Changing a nanobody's side chains against an OB-fold protein

The target was a nucleic acid binding OB-fold protein of the tRNA/helicase type from Desulfurococcales, possibly a single domain of it.

Target sequence: MSSKKVLFEGVIVGFESPPGYSDPALFIQGSINNETASFYLLIPREKHNEYMRLGVGQMISGRGVIVSTEPLIIKLIGDEE

Starting nanobody, numbered sequentially along the chain: QVQLQESGGGLVQAGDSLRLSCTTSGSTSSIKYMGWFRQAPGEEREFGASISSGGSTFYADSVKGRFTISRDNAKNTVYLQMNSLKAEDTAVYYCAAYVGRSGTTIRYQAYWGQGTQVTVSS

The predicted pose of the binder on its target:
Amino acid sequence: MSSKKVLFEGVIVGFESPPGYSDPALFIQGSINNETASFYLLIPREKHNEYMRLGVGQMISGRGVIVSTEPLIIKLIGDEE
Amino acid sequence: QVQLQESGGGLVQAGDSLRLSCTTSGSTSSIKYMGWFRQAPGEEREFGASISSGGSTFYADSVKGRFTISRDNAKNTVYLQMNSLKAEDTAVYYCAAYVGRSGTTIRYQAYWGQGTQVTVSS
Repeated sequence: MSSKKVLFEGVIVGFESPPGYSDPALFIQGSINNETASFYLLIPREKHNEYMRLGVGQMISGRGVIVSTEPLIIKLIGDEE
Repeated sequence: QVQLQESGGGLVQAGDSLRLSCTTSGSTSSIKYMGWFRQAPGEEREFGASISSGGSTFYADSVKGRFTISRDNAKNTVYLQMNSLKAEDTAVYYCAAYVGRSGTTIRYQAYWGQGTQVTVSS
């Protein structure tokens, strides 16, 4: 059962892993369901090459699942949506 | 369409201050974020600071405490106050505006200024 699904968008302001995670992530300044937020975006392993080549300042949007609220962490939904 | 004009760059000494301005014109009512980015020769572009339409600010760790982003809503102008400048702050500084599109999909479109050179002599 998935947690809360959200729409996100924003600008890549960094590349870092959230505390306690070793997986690559993007740090985004933008919005979640049209509310302003800064958040980590976890990228599934199969999409790593596609997303980790993006640059600071580029826009990104998509669907995700909230997996933590402090810090705010969104997992990118891969392929069924 | 949005046009951006940066100003305020120049040559200064380490420890000095500079204030950059970025004025937007055109279809500015849909701007959701504005930000400052910088790029030194041979380096990747680096985030500096951003401000949302609601006034929320965010800073890169390398400039936090020294740089302040602010906005004048009446003039569609964003400022970057840069204090305690260091040689490593030498870069071309770019202003960006991120505009929301009306229509069937949620996405932003980015517009960039031409850049303004900041050079900090040690």

All structures and binding outcomes here were predicted by computer rather than measured.

The first trial made the change Y108T in the nanobody's CDR3. The tyrosine had hydrogen-bonded to target E9 and rested against both E9 and M59, two strand residues. According to the structural model, Y108T decreased binding, so the starting design remained the reference, the best design so far. The variant could not be placed reliably on the target. Threonine keeps a hydroxyl, but is probably too short to reach the glutamate or cover the methionine.

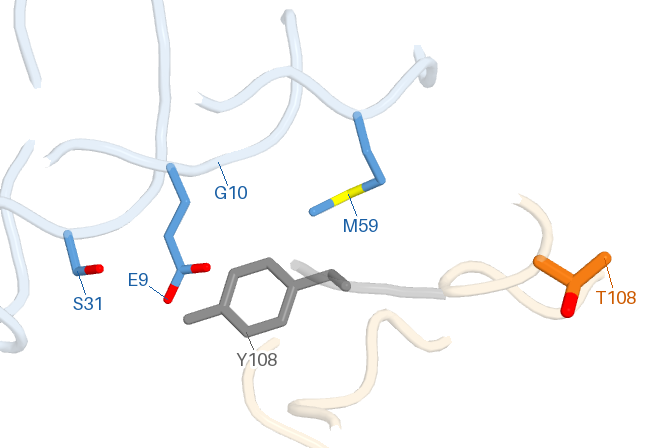
Y108T overlaid on the reference pose near target E9, G10, S31 and M59, with the old side chain in gray, the new one in orange and target residues in blue. Throughout, dashed lines are the polar contacts of just the one model drawn; a bond that most other predictions lack is treated as absent in the text.

Trial 2 combined S50L + I106L. In CDR2, S50 had only grazed target Q29, while I106 in CDR3 had lightly brushed target E9 and S61. Scored against the reference, the variant was predicted to bind far better, and it became the new reference. L50 lay against target V11, whereas L106 had no consistent contact. Binder Y33 traded its hydrogen bonds to the backbone of target G30 and S31 for one to E9, and binder S56 met and hydrogen-bonded to target T36. Covering a nonpolar valine with leucine is a plausible source of the gain, though neither change was tested alone.

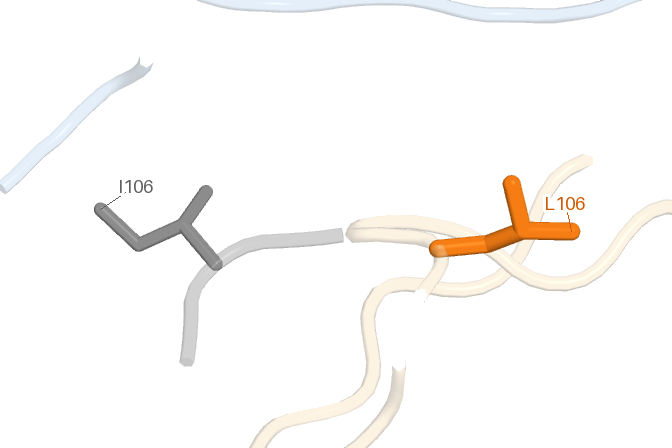
I106L with the old binder overlaid on the new pose, and no target residue near enough to draw.

Trial 3 made Y98R in CDR3, where the tyrosine had nestled against target V11, G57 and M59 and hydrogen-bonded to the G57 backbone. Under Y98R, the predicted interface became much weaker, and the change was dropped. No dependable binding position emerged. This largely nonpolar patch probably suited a flat ring with a polar tip better than a flexible, charged side chain.

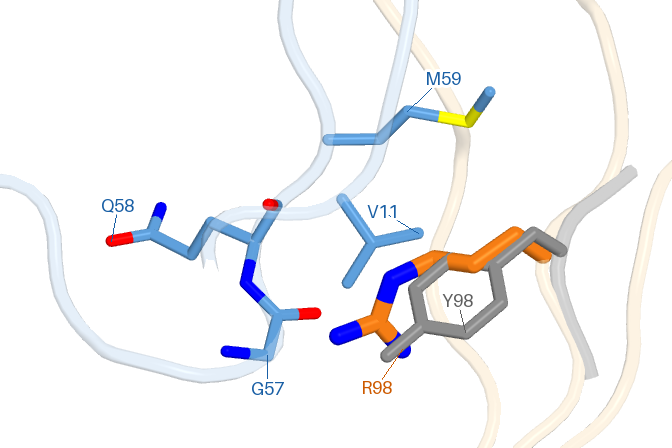
Y98R overlaid on the reference pose near target V11, G57, Q58 and M59.

Trial 4 made G100L at a CDR3 glycine that had no persistent contact with the target. The model indicated that G100L increased binding, and it joined the reference. The leucine made no lasting contact either, although binder L50 now also touched target Q29. The contacts did not clearly explain the gain. Replacing a glycine can restrict a loop's motion, so an indirect effect was possible.

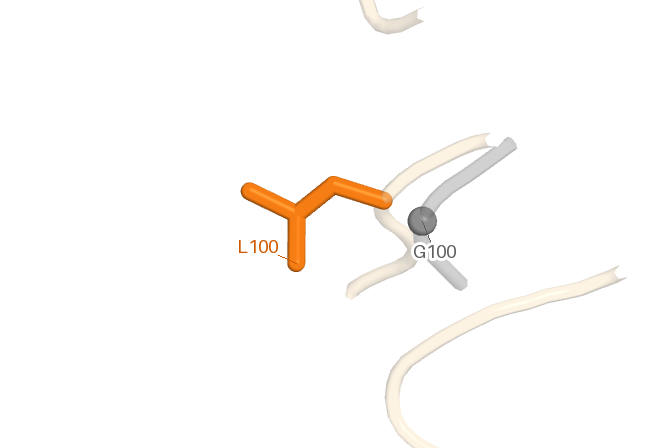
G100L, with no target residue near enough to draw.

Trial 5 made R107L in CDR3, replacing an arginine that only skimmed target S61. When the variant was compared with the reference, its predicted binding was worse, and the arginine stayed. L107 found no regular partner. So faint a contact hardly accounted for the loss, but a positive charge may have helped near the target's acidic C-terminal tail.

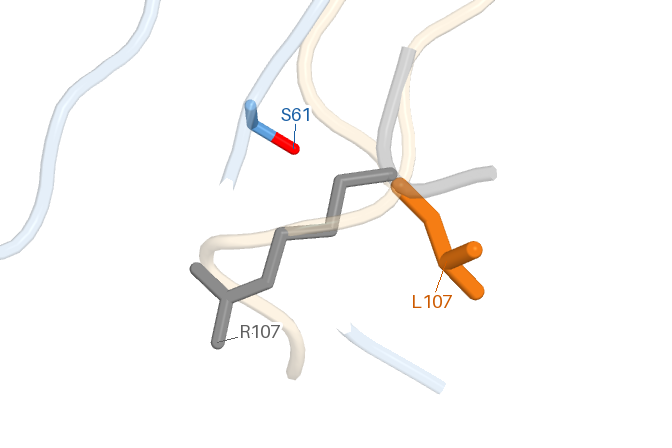
R107L beside target S61.

Trial 6 made Y33K in CDR1. The tyrosine had hydrogen-bonded to target E9 and leaned on G30 and M59. With Y33K, the modelled interface became weaker, so the reference was unchanged. The lysine made only glancing contact with target V11, Q29, G30 and M59. Binder L106 and R107 reached target E80 and E81, respectively, but binder F47 left target Q29 and binder S56 left target T36. Lysine might seem a natural partner for E9, yet it formed no salt bridge, and it probably could not replace the ring's broad surface.

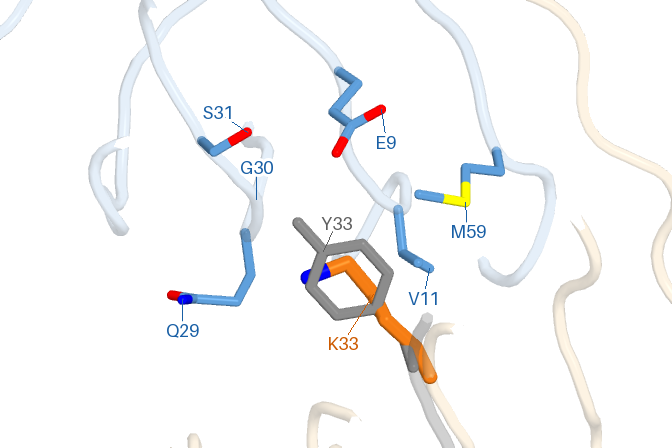
Y33K among target E9, V11, Q29, G30, S31 and M59.

Trial 7 made F58N in CDR2, where the phenylalanine had rested on target Q29 and T36. In the structural model, F58N increased binding, and it was carried forward. The asparagine sat against target Q29 and G30, hydrogen-bonding to Q29 and to the backbone of G30 and A37. Binder Y33 settled against target E9, and framework residues F37 and F47 against target V11. In exchange, Y33 left target G30, L50 left target Q29, and S56 lost its hydrogen bond to target T36. A compact amide, able to both donate and accept hydrogen bonds, apparently suited these polar groups better than a phenyl ring did.

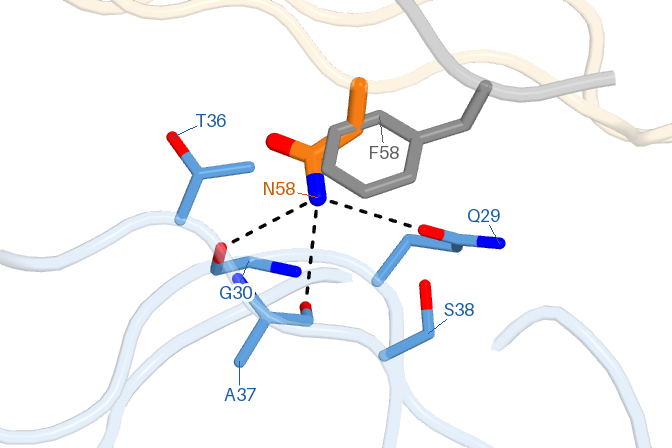
F58N among target Q29, G30, T36, A37 and S38.

Trial 8 combined R107H + Y108L in CDR3. By then R107 lay against target E81, while Y108 still hydrogen-bonded to target E9 and covered E9 and M59. The variant's computed binding was judged far worse than the reference's, and neither change was kept. H107 had no stable contact, and L108 still touched target E9 and M59 but without the hydrogen bond. The binder shifted, pulling F37 and F47 off target V11 and Y33 off target M59. New contacts, including a hydrogen bond from binder N58 to target S38, did not compensate. Losing the charge, the hydroxyl or the ring could each have contributed.

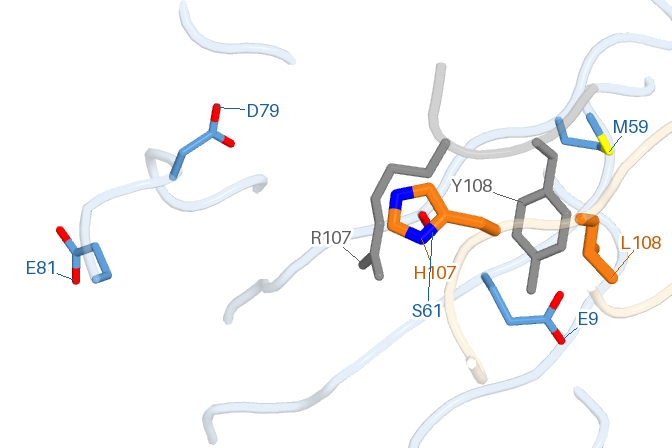
R107H + Y108L near target E9, M59, S61, D79 and E81.

Trial 9 made N58T, replacing the CDR2 asparagine that hydrogen-bonded to target Q29 and the backbone of G30 and A37. Under N58T, the predicted interface became weaker, and the asparagine was retained. Threonine merely rested on target T36, with none of those bonds. Being small and polar was evidently not enough, and the amide's reach and geometry probably mattered.

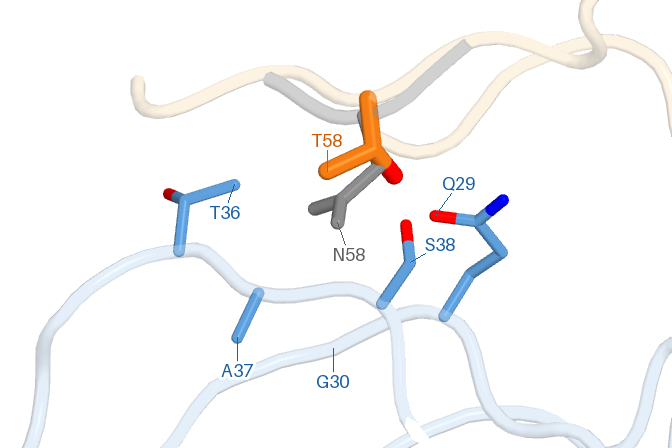
N58T among target Q29, G30, T36, A37 and S38.

Trial 10 combined Y98K + L106A in CDR3. Y98 had covered target V11, G57 and M59 and bonded to the G57 backbone, while L106 had come to touch target L54. According to the model, the pair sharply decreased binding, so it was discarded. The prediction gave no trustworthy arrangement of the complex. The result echoed Y98R, which also replaced this ring with a positive charge, but shortening L106 may have shared the blame.

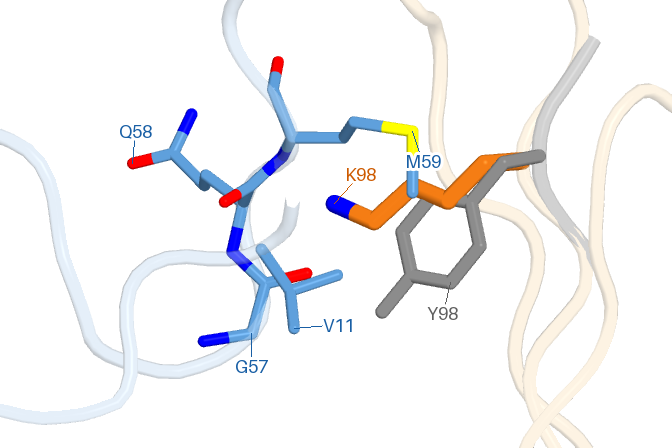
Y98K overlaid on the reference pose near target V11, G57, Q58 and M59.

Trial 11 made N58Y in CDR2, again replacing the amide bonded to target Q29, G30 and A37. Set against the reference, the variant was predicted to bind far worse and was not adopted. Tyrosine lay on target Q29 and T36 and kept only the bond to the G30 backbone. The binder moved: Y33 regained target G30 and S56 its bond to target T36, but Y33 lost target E9 and F37 lost target V11. As with phenylalanine, a bulky ring here seemed to keep the rest of the binder from seating as closely.

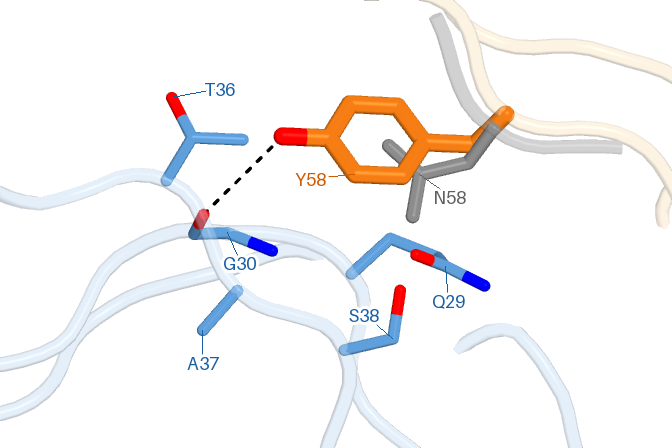
N58Y with the old binder overlaid on the new pose, near target Q29, G30, T36, A37 and S38.

Trial 12 made T105S in CDR3, where threonine had touched target D79 in the C-terminal tail. With T105S, the modelled interface became neither appreciably stronger nor weaker, and the reference stood. Serine only grazed target E81. The threonine's methyl group and its contact with D79 therefore seemed to contribute little.

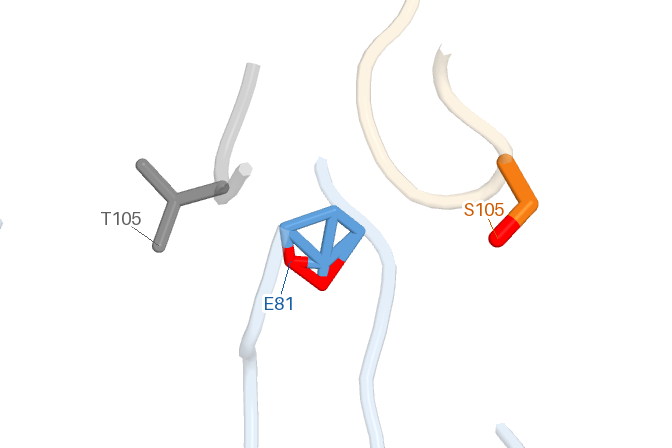
T105S with the old binder overlaid on the new pose, near target E81.

Trial 13 combined Y59W + Y108W. Y59 in CDR2 had scarcely reached target Q29, while Y108 in CDR3 had hydrogen-bonded to target E9 and lain over E9 and M59. The structural model suggested that the pair left binding essentially unaffected, so neither was carried forward. W59 hydrogen-bonded through its backbone to target Q29. W108 covered target E9, M59 and I60, and bonded to S61 instead of E9. A large aromatic with a hydrogen-bond donor could apparently stand in at position 108, although the two changes might have offset each other.

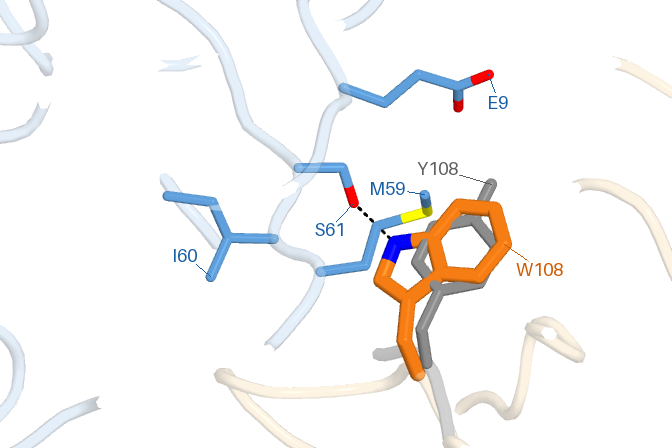
Y108W near target E9, M59, I60 and S61.

Trial 14 made L106R at the CDR3 leucine that touched target L54. The variant's predicted binding was judged roughly equivalent to the reference's, and leucine stayed. R106 lay against target E81 and hydrogen-bonded through its backbone to target S61, while binder T105 lost target D79. This part of the loop seemed able to exchange one peripheral contact for another at little cost.

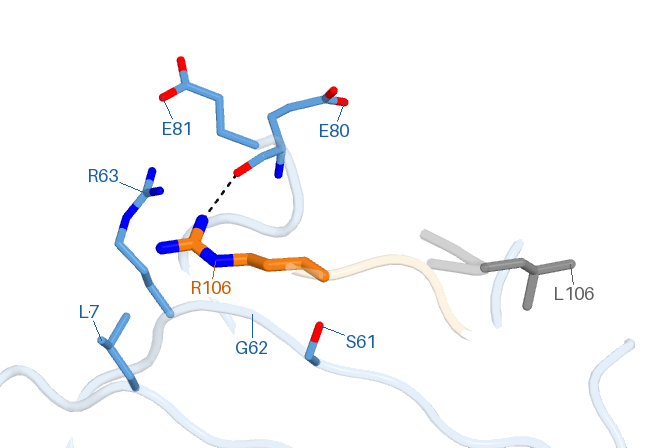
L106R with the old binder overlaid on the new pose, near target L7, S61, G62, R63, E80 and E81.

Trial 15 made T105R, again replacing the CDR3 threonine beside target D79. Under T105R, the computed interface stayed about as strong, and the reference was kept. The arginine only brushed target S61 and formed no salt bridge. Together with T105S, this suggested a tolerant position where added positive charge brought no automatic benefit.

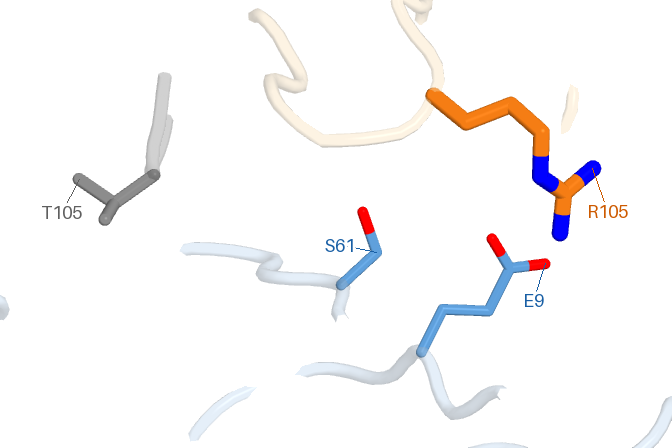
T105R with the old binder overlaid on the new pose, near target E9 and S61.

Trial 16 made Y98R on the updated reference, whose CDR3 tyrosine still covered target V11, G57 and M59 and bonded to the G57 backbone. In the model, Y98R greatly decreased binding, and it was set aside. Once again the binder's placement was uncertain. The changes adopted since trial 3 had apparently not reduced its dependence on this tyrosine.

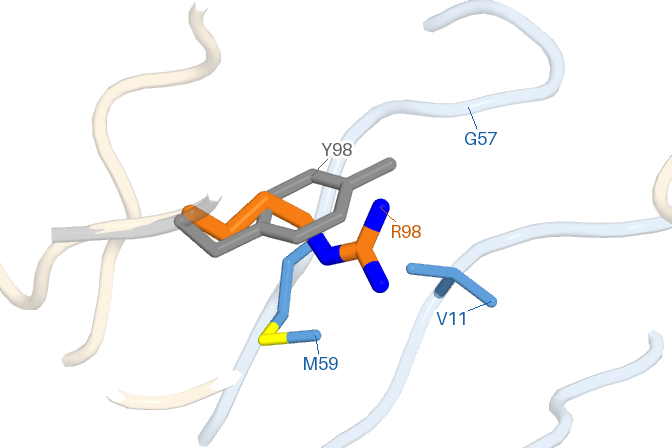
Y98R overlaid on the reference pose near target V11, G57 and M59.

Trial 17 made Y33L in CDR1, where tyrosine hydrogen-bonded to target E9 and pressed against E9 and M59. Compared with the reference, the variant was predicted to bind far worse, so tyrosine remained. Leucine kept only target M59. Binder F47 also lost target V11, L50 lost target M59, and N58 lost its bond to the target G30 backbone. Since neither lysine nor leucine could substitute, the combination of ring and hydroxyl probably mattered, perhaps also by supporting neighboring contacts.

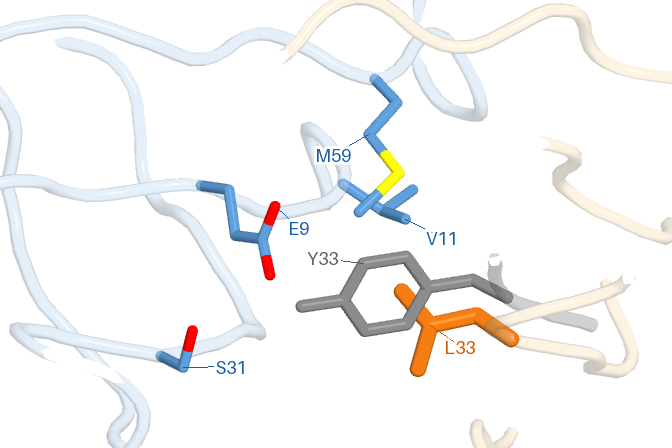
Y33L among target E9, V11, S31 and M59.

The best design overall came from trial 7 and carried S50L + F58N + G100L + I106L. It was predicted to bind far better than the starting nanobody, with a confidently modelled interface.

Final sequence: QVQLQESGGGLVQAGDSLRLSCTTSGSTSSIKYMGWFRQAPGEEREFGALISSGGSTNYADSVKGRFTISRDNAKNTVYLQMNSLKAEDTAVYYCAAYVLRSGTTLRYQAYWGQGTQVTVSS

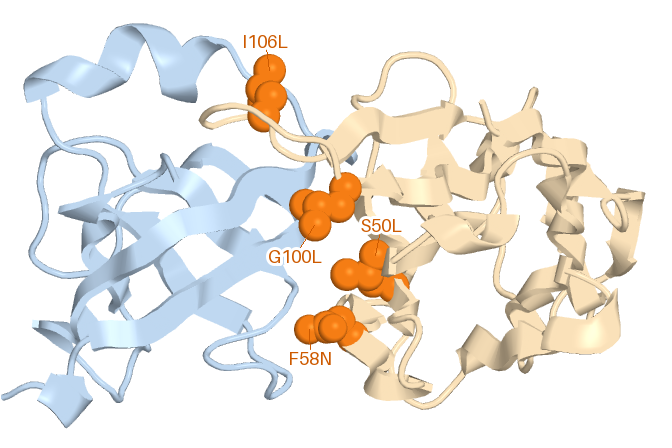
The final complex, with the target in pale blue, the binder in pale orange and the side chains that differ from the start as orange spheres.

For this target, the predictions favored nonpolar cover over V11, V13, V56, G57 and M59. The binder supplied it with Y98, L50 and the framework aromatics F37, F47 and W112, while Y98 and R45 hydrogen-bonded to the adjoining target backbone. Target E9 was met by hydrogen bonds from binder Y33 and Y108 and a salt bridge from K32. Tyrosine was preferred at binder positions 33 and 98, and a large aromatic able to hydrogen-bond at 108. At 58, asparagine best matched target Q29 and the backbone of G30 and A37. Leucine at 100 and arginine at 107 were also favored for less clear reasons, whereas 105 and 106 tolerated some variety. The predictions argued against positive charge at 98, lysine or leucine at 33, a small side chain at 108, and threonine or an aromatic ring at 58.